Target, a chagasin domain (proteinase inhibitor I42) from Peteryoungia ipomoeae: MPLEPEGNFLKTVLVTDADDETLITADLGDVLLVELEENPTTGYRWELTEKGDLPLVTSGFTPPADTAPGAGGLRRFSFDADTAVEHRLIFRLQRAWERPDQFIKSFKVIVRVRDN

Starting nanobody, numbered sequentially: QVQLVETGGGLVQAGGSLRLSCATSGFTDRIYSMGWYRQAPGKERELVASIILGRIIEYADSVKGRFTISRDNAKNTISLEMNSLKPDDTAVYYCNISIKRRGLVDNWGQGTQVTVSS

Modelled complex:
């Protein structure tokens, strides 16, 4: 097989708000990129509460691309699909100064990593 | 081996423009991100602009609307177009490529000085 050309980005499995409560399939070696809508001016943040054995690689925030009123950005989390089992990912939309059970929204997916 | 070579730095008056380029070469496994960082004297190195996973473009708040990052896929070149430069933009600018191994492994260029005079 030829070597990967210089400058090639990793293969990414994208997970968005629409995937809530579904099964996500990834191959060993993929990066899982979770992008969840968030408006940080409200003080609410998506917090990772469960990740199974998926290593978190990075997290960050992407401001909105458009200027629509009330438009939020995307909170993102990237994970390494390096163990071929099922993992549970759970996030909660909450404020840091409130009790954790005061969250207003949750996001959950099952990630099945295949060893093909 | 991975090489990152920055060009385009220099001295410019406030309000001026510069275009930085970063030529990349060598064996590169699984690129996570490409970008530009800067470090002013006495400060920590900070993100300026980044392209993540080929789809996410991130800018520091202080440069939004003035700086534009781009990539020339054909030439393996990362560019930073800097407009409306301010004295606060004075720093050494570094090209960066993060490569995914077990975690992320950062590769840095030598840096290019940008000096903005008032």
């Amino acid at each position: 097989m030829p070597l990967e050309p210089e400058g090639n980005f990793l293969k990414t499995v994208l997970v968005t708000d629409a995937d809530d409560e579904t099964l996500i399939t990834a191959d060993l070696g993929d990066v899982l990129l979770v992008e969840l809508e968030e408006n940080p001016t409200t003080g609410y943040r998506w917090e990772l509460t469960e990740k199974g054995d998926l290593p978190l690689v990075t997290s960050g925030f992407t401001p909105p691309a458009d200027t629509a009123p009330g438009a939020g950005g995307l909170r993102r989390f990237s994970f390494d699909a390096d163990t071929a089992v099922e993992h549970r990912l759970i996030f909660r939309l909450q404020r840091a100064w409130e009790r954790p059970d005061q969250f207003i929204k949750s996001f959950k997916v099952i990630v099945r990593v295949r060893d093909n | 081996q991975v090489q990152l070579v920055e060009t385009g730095g220099g001295l410019v008056q406030a309000g001026g423009s510069l275009r930085l380029s970063c030529a990349t070469s060598g064996f590169t496994d699984r690129i996570y991100s490409m970008g530009w960082y800067r470090q002013a004297p006495g400060k920590e190195r900070e993100l300026v602009a980044s392209i993540i996973l080929g789809r996410i473009i991130e800018y520091a708040d202080s440069v939004k609307g003035r700086f534009t990052i781009s990539r020339d896929n054909a030439k393996n070149t990362i560019s930073l177009e800097m407009n409306s430069l301010k004295p606060d933009d004075t720093a050494v600018y570094y090209c960066n490529i993060s490569i995914k191994r077990r975690g992320l492994v950062d590769n840095w260029g030598q840096g290019t000085q940008v000096t903005v005079s008032s």

The site combined a target loop around Asn8, Phe9 and Leu10 with strands carrying Leu33, Thr58, Arg76 and Asp80. The binder's CDR1 ran along that loop, CDR2 reached Leu33 and Arg76, and CDR3 met Asp80. Nothing was measured experimentally: all structures and binding effects are computed predictions. Each mutant was compared with the parent sequence, meaning the best design up to that point.

## Mutant 1

According to the prediction, R30A, Y32F and R55E made the binder far worse at holding the target. In CDR1, Arg30 had rested against target Leu10, and Tyr32 had hydrogen-bonded to target Thr58 and Ser78. In CDR2, Arg55 had paired with target Glu35. The mutant could not be placed reliably, but a shortened side chain, a missing hydroxyl and a reversed charge could each have hurt.

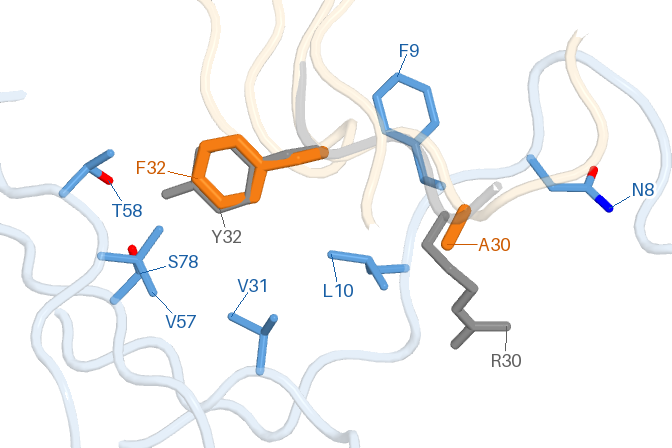
Y32F and R30A laid onto the parent's pose near target Leu10, Thr58 and Ser78, with old side chains gray, new ones orange and target residues blue. Only one of the repeated predictions is pictured each time, with dashes for its possible hydrogen bonds; the description keeps to bonds found in a majority of the models.

## Mutant 2

Grafting I52W onto the parent sequence loosened its predicted grip. Ile52 in CDR2 had only grazed target Phe9 and Arg76. Tryptophan may have been too bulky, though the model gave no dependable pose to check.

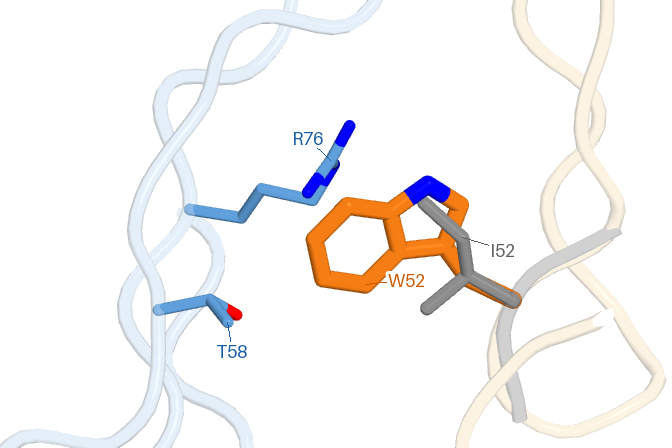
I52W laid onto the parent's pose beside target Thr58 and Arg76.

## Mutant 3

With Y32R and G54D, computed affinity fell. The first mutation removed the tyrosine that bonded to target Thr58 and Ser78, while the second put a charge where CDR2 had brushed target Phe9. The docking was too uncertain to show what either new side chain did.

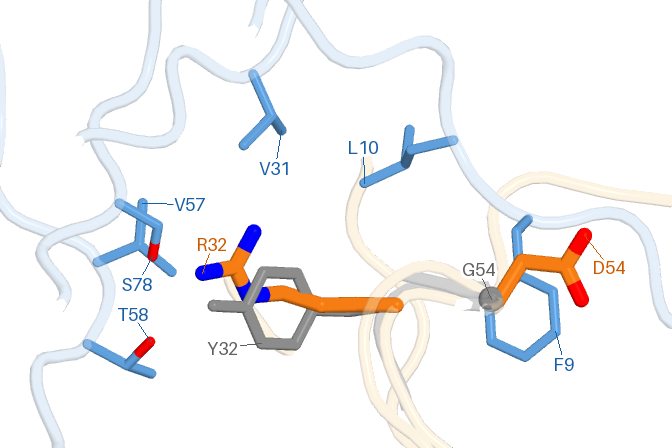
Y32R and G54D laid onto the parent's pose near target Phe9, Leu10 and Thr58.

## Mutant 4

Y32S, S33W and R55N were tried, and modelled binding dropped sharply. Serine lacked the ring Tyr32 had laid against target Leu10, and asparagine lacked Arg55's charge for target Glu35. Tryptophan added bulk where CDR1's Ser33 had skimmed target Phe9. No trustworthy complex emerged, and the effects could not be separated.

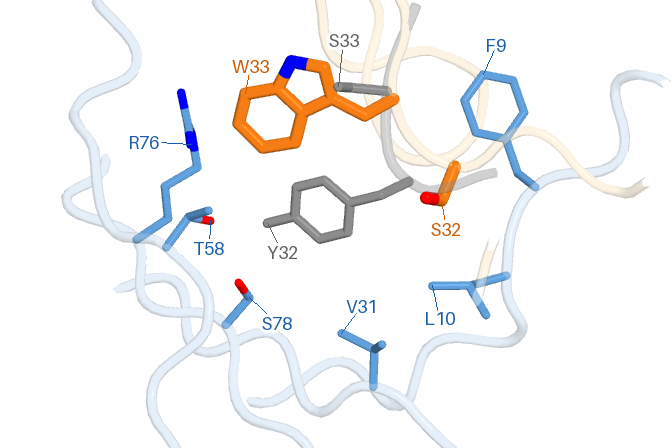
Y32S and S33W laid onto the parent's pose near target Phe9, Leu10 and Ser78.

## Mutant 5

T28V with E58Y was predicted to hold the target less well. Thr28 in CDR1 had made no steady contact, whereas Glu58 in CDR2 had formed a salt bridge with target Arg76. Losing that bridge was a plausible cost in this parent, but the mutant's placement was unresolved.

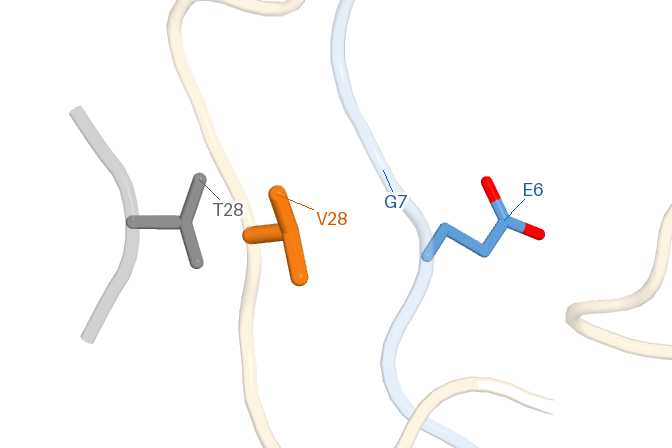
T28V near target Glu6 and Gly7.

## Mutant 6

Adding R55H alone weakened the modelled grip. Arg55 had lain against target Leu14 while pairing with Glu35. Histidine is shorter and mostly neutral, so it probably could not do both, although no reliable pose confirmed this.

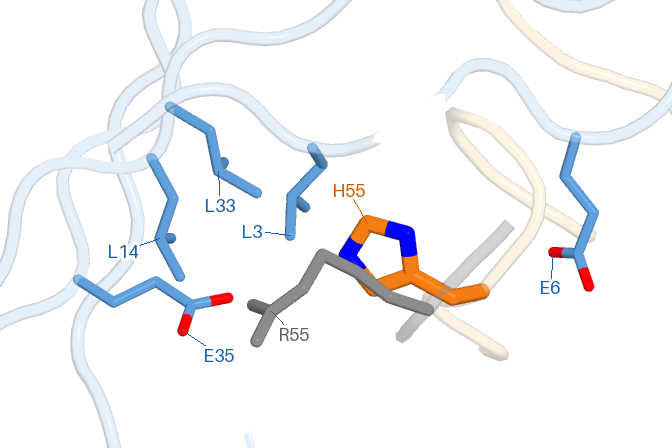
R55H near target Leu14, Leu33 and Glu35.

## Mutant 7

With Y32R, L53G and G54D, predicted affinity rose, and this became the parent sequence. The pose shifted. Arg32 gave up the tyrosine's hydrogen bonds, touched target Leu10 and Val57, and formed a salt bridge with Asp80. Position 53 in CDR2 lost its contact with target Leu33. Asp54 paired its backbone with target Leu10, leaned on Lys11, and hydrogen-bonded to Thr12's backbone and side chain.

The binder's Arg55 and Ile56 now touched target Thr12, with Arg55 leaving Glu35, and CDR3's Lys100 gained a bridge to target Asp82. Only L53G distinguished this design from mutant 3. Glycine's small size and flexibility probably let CDR2 settle where the other mutations could be useful.

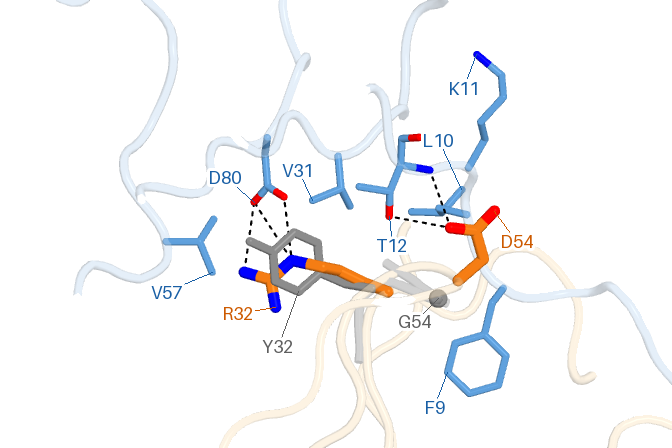
Y32R and G54D near target Leu10, Thr12 and Asp80, with the old binder laid onto the new pose.

## Mutant 8

F27Y, R30Q and R55K were tried, and binding dropped in the model. Position 27 in CDR1 made no steady contact before or after. Gln30 still touched target Leu10 but lost the backbone bond to Asn8, and Lys55 kept target Thr12 but lost Leu14. Elsewhere, Arg32 left target Val57 and Lys100 lost its bridge to Asp80. These scattered losses may have added up.

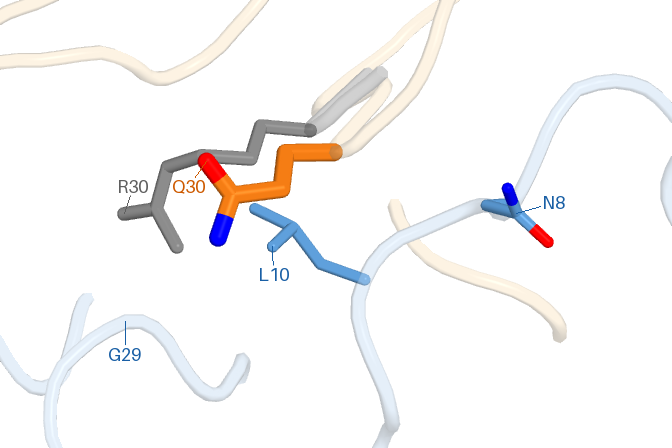
R30Q near target Asn8, Leu10 and Gly29.

## Mutant 9

I56T was predicted to make the binder far worse at holding the target. Ile56 in CDR2 had nestled against target Thr12 and Leu33. Threonine is also branched, but smaller and polar, so it likely covered this patch poorly. The model no longer settled on a clear pose.

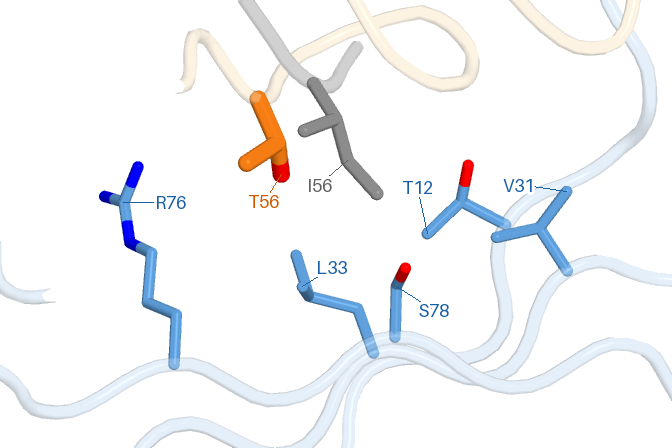
I56T near target Thr12, Val31 and Leu33.

## Mutant 10

Putting R55Y into the parent sequence loosened the computed grip. Tyrosine kept the contact with target Thr12 and exchanged Leu14 for Leu33. That swap did not obviously explain the decline, though arginine's reach or charge may have mattered.

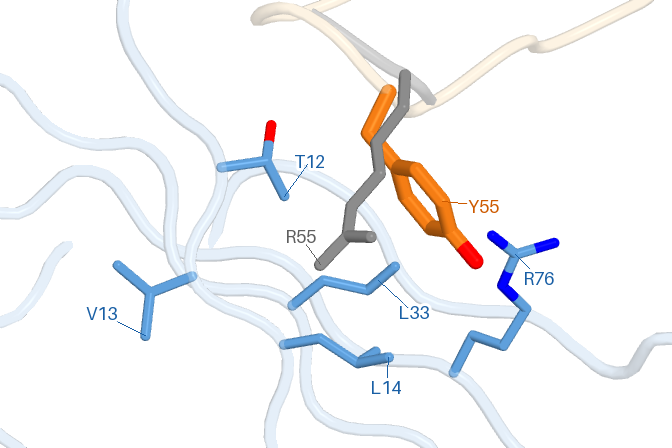
R55Y near target Thr12, Leu14 and Leu33.

## Mutant 11

With E58Y alone, predicted affinity rose, and the mutation was carried forward. Since the pose shift, Glu58 had only brushed target Thr58 and Arg76, so there was no salt bridge to lose, unlike in mutant 5. The tyrosine lay against target Thr58, probably covering it better. Binder Ile52 also gained contact there, Arg32 reached target Val31, and framework Lys64 hydrogen-bonded to target Phe61's backbone.

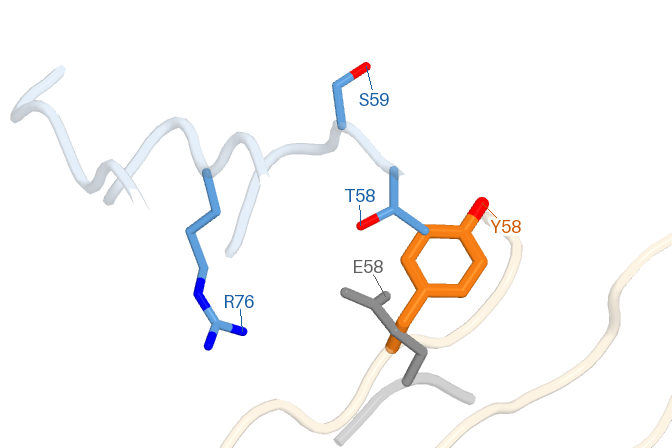
E58Y near target Thr58, Ser59 and Arg76.

## Mutant 12

I51T, D54T and I56L were tried together in CDR2, and modelled binding dropped steeply. Thr51 only grazed target Phe9, which isoleucine had pressed against. Thr54 kept the hydrogen bonds to target Leu10 and Thr12, but touched Phe9 instead of Lys11. Leu56 held target Leu33 and lost Thr12, while Ile52 left target Thr58. Since position 54's hydrogen bonds survived, poorer packing or the loss of aspartate's charge near Lys11 seemed likelier causes.

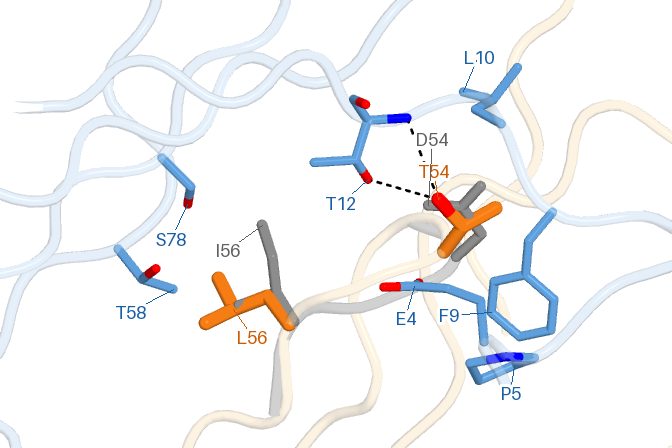
D54T and I56L near target Phe9, Leu10 and Thr12.

## Mutant 13

I31V with K100R was predicted to improve the binder's hold, and both entered the parent sequence. In CDR1, valine preserved isoleucine's backbone bonds to target Asn8 and Leu10 and its packing against Asn8 and Phe9. In CDR3, Lys100 had by now been bridging only target Asp82, whereas arginine engaged both Asp80 and Asp82 while still touching Leu10. Its broad charged group may explain the gain, but neither mutation was tested alone.

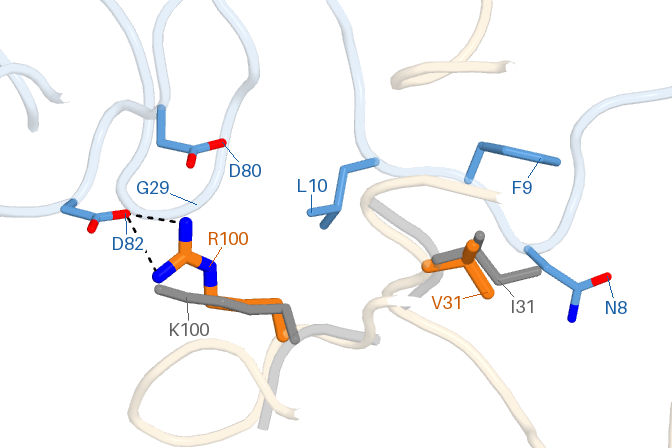
I31V and K100R near target Asn8, Phe9, Asp80 and Asp82.

## Mutant 14

Grafting on G53L, R55I and I56Y greatly loosened the predicted grip. Gly53 had skimmed target Phe9, Leu10, Thr12 and Val31, while Arg55 and Ile56 had rested on Thr12. Restoring leucine and adding a ring at position 56 may have crowded CDR2, but no credible pose showed which mutation mattered.

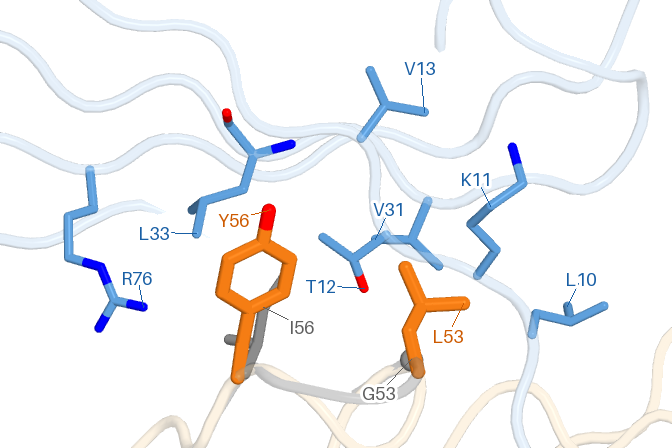
I56Y and G53L laid onto the parent's pose near target Leu10, Thr12 and Leu33.

## Mutant 15

With T28V, computed affinity held about steady, and the parent sequence was retained. Both residues made a backbone hydrogen bond to target Asn8, suggesting that threonine's hydroxyl was dispensable.

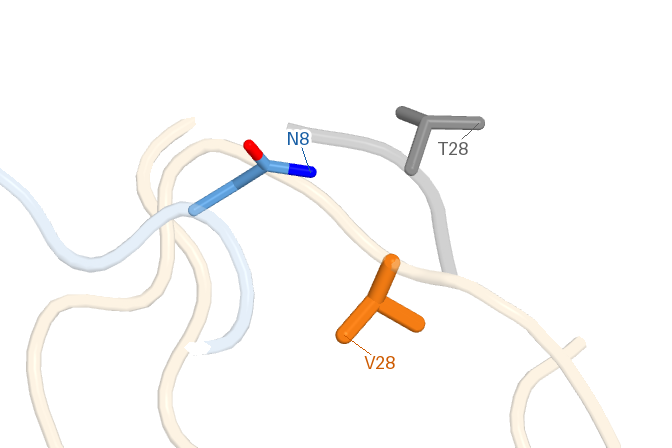
T28V beside target Asn8.

## Mutant 16

R30M and V31F were tried, and predicted binding dropped heavily. The binder's Arg30 and Val31 had both paired their backbones with the target's Asn8 loop. A phenyl ring may have disrupted that close fit, or arginine may have been missed. The mutant's pose was too uncertain to tell.

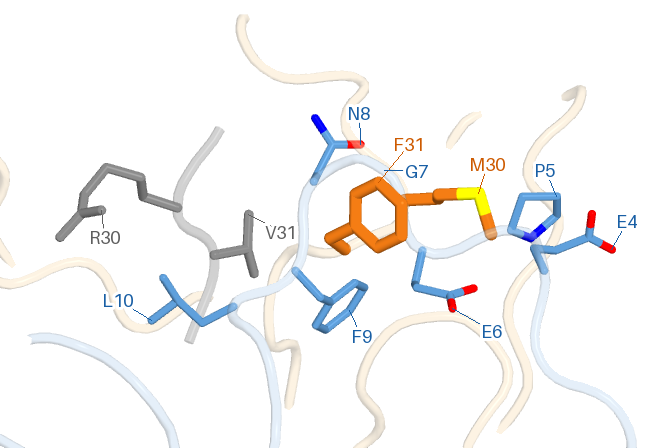
V31F and R30M laid onto the parent's pose near target Asn8, Phe9 and Leu10.

## What this target wants

The best design was mutant 13, carrying I31V, Y32R, L53G, G54D, E58Y and K100R. It was predicted to bind far better than the start, with a confidently modelled interface.

Final sequence: QVQLVETGGGLVQAGGSLRLSCATSGFTDRVRSMGWYRQAPGKERELVASIIGDRIIYYADSVKGRFTISRDNAKNTISLEMNSLKPDDTAVYYCNISIRRRGLVDNWGQGTQVTVSS

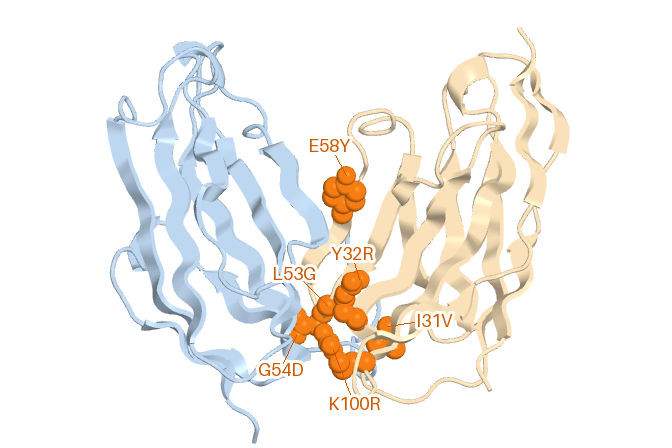
The whole final complex, with the target pale blue, the binder pale orange and side chains differing from the start as orange spheres.

The predictions favored backbone pairing with target Asn8 and Leu10 through binder positions 30, 31 and 54. That went with a modest aliphatic residue at 31, glycine at 53 and aspartate at 54, which also bonded to target Thr12. Binder Met34, Ile51 and Arg71 surrounded target Phe9, and Ile56 supplied an important hydrophobic contact with Thr12 and Leu33. Arginines at 32 and 100 suited the acidic patch at target Asp80 and Asp82. Tyrosine at 58 suited target Thr58 once the pose had shifted.

The predictions argued against threonine at 56, tryptophan at 52 in the starting pose, and replacing Arg55, which lost ground in every mutant that changed it. They also disfavored Arg32 and Asp54 together while leucine remained at 53. Evidence against replacing Arg30 or putting a ring at 31 was weaker, because those changes came only in combinations.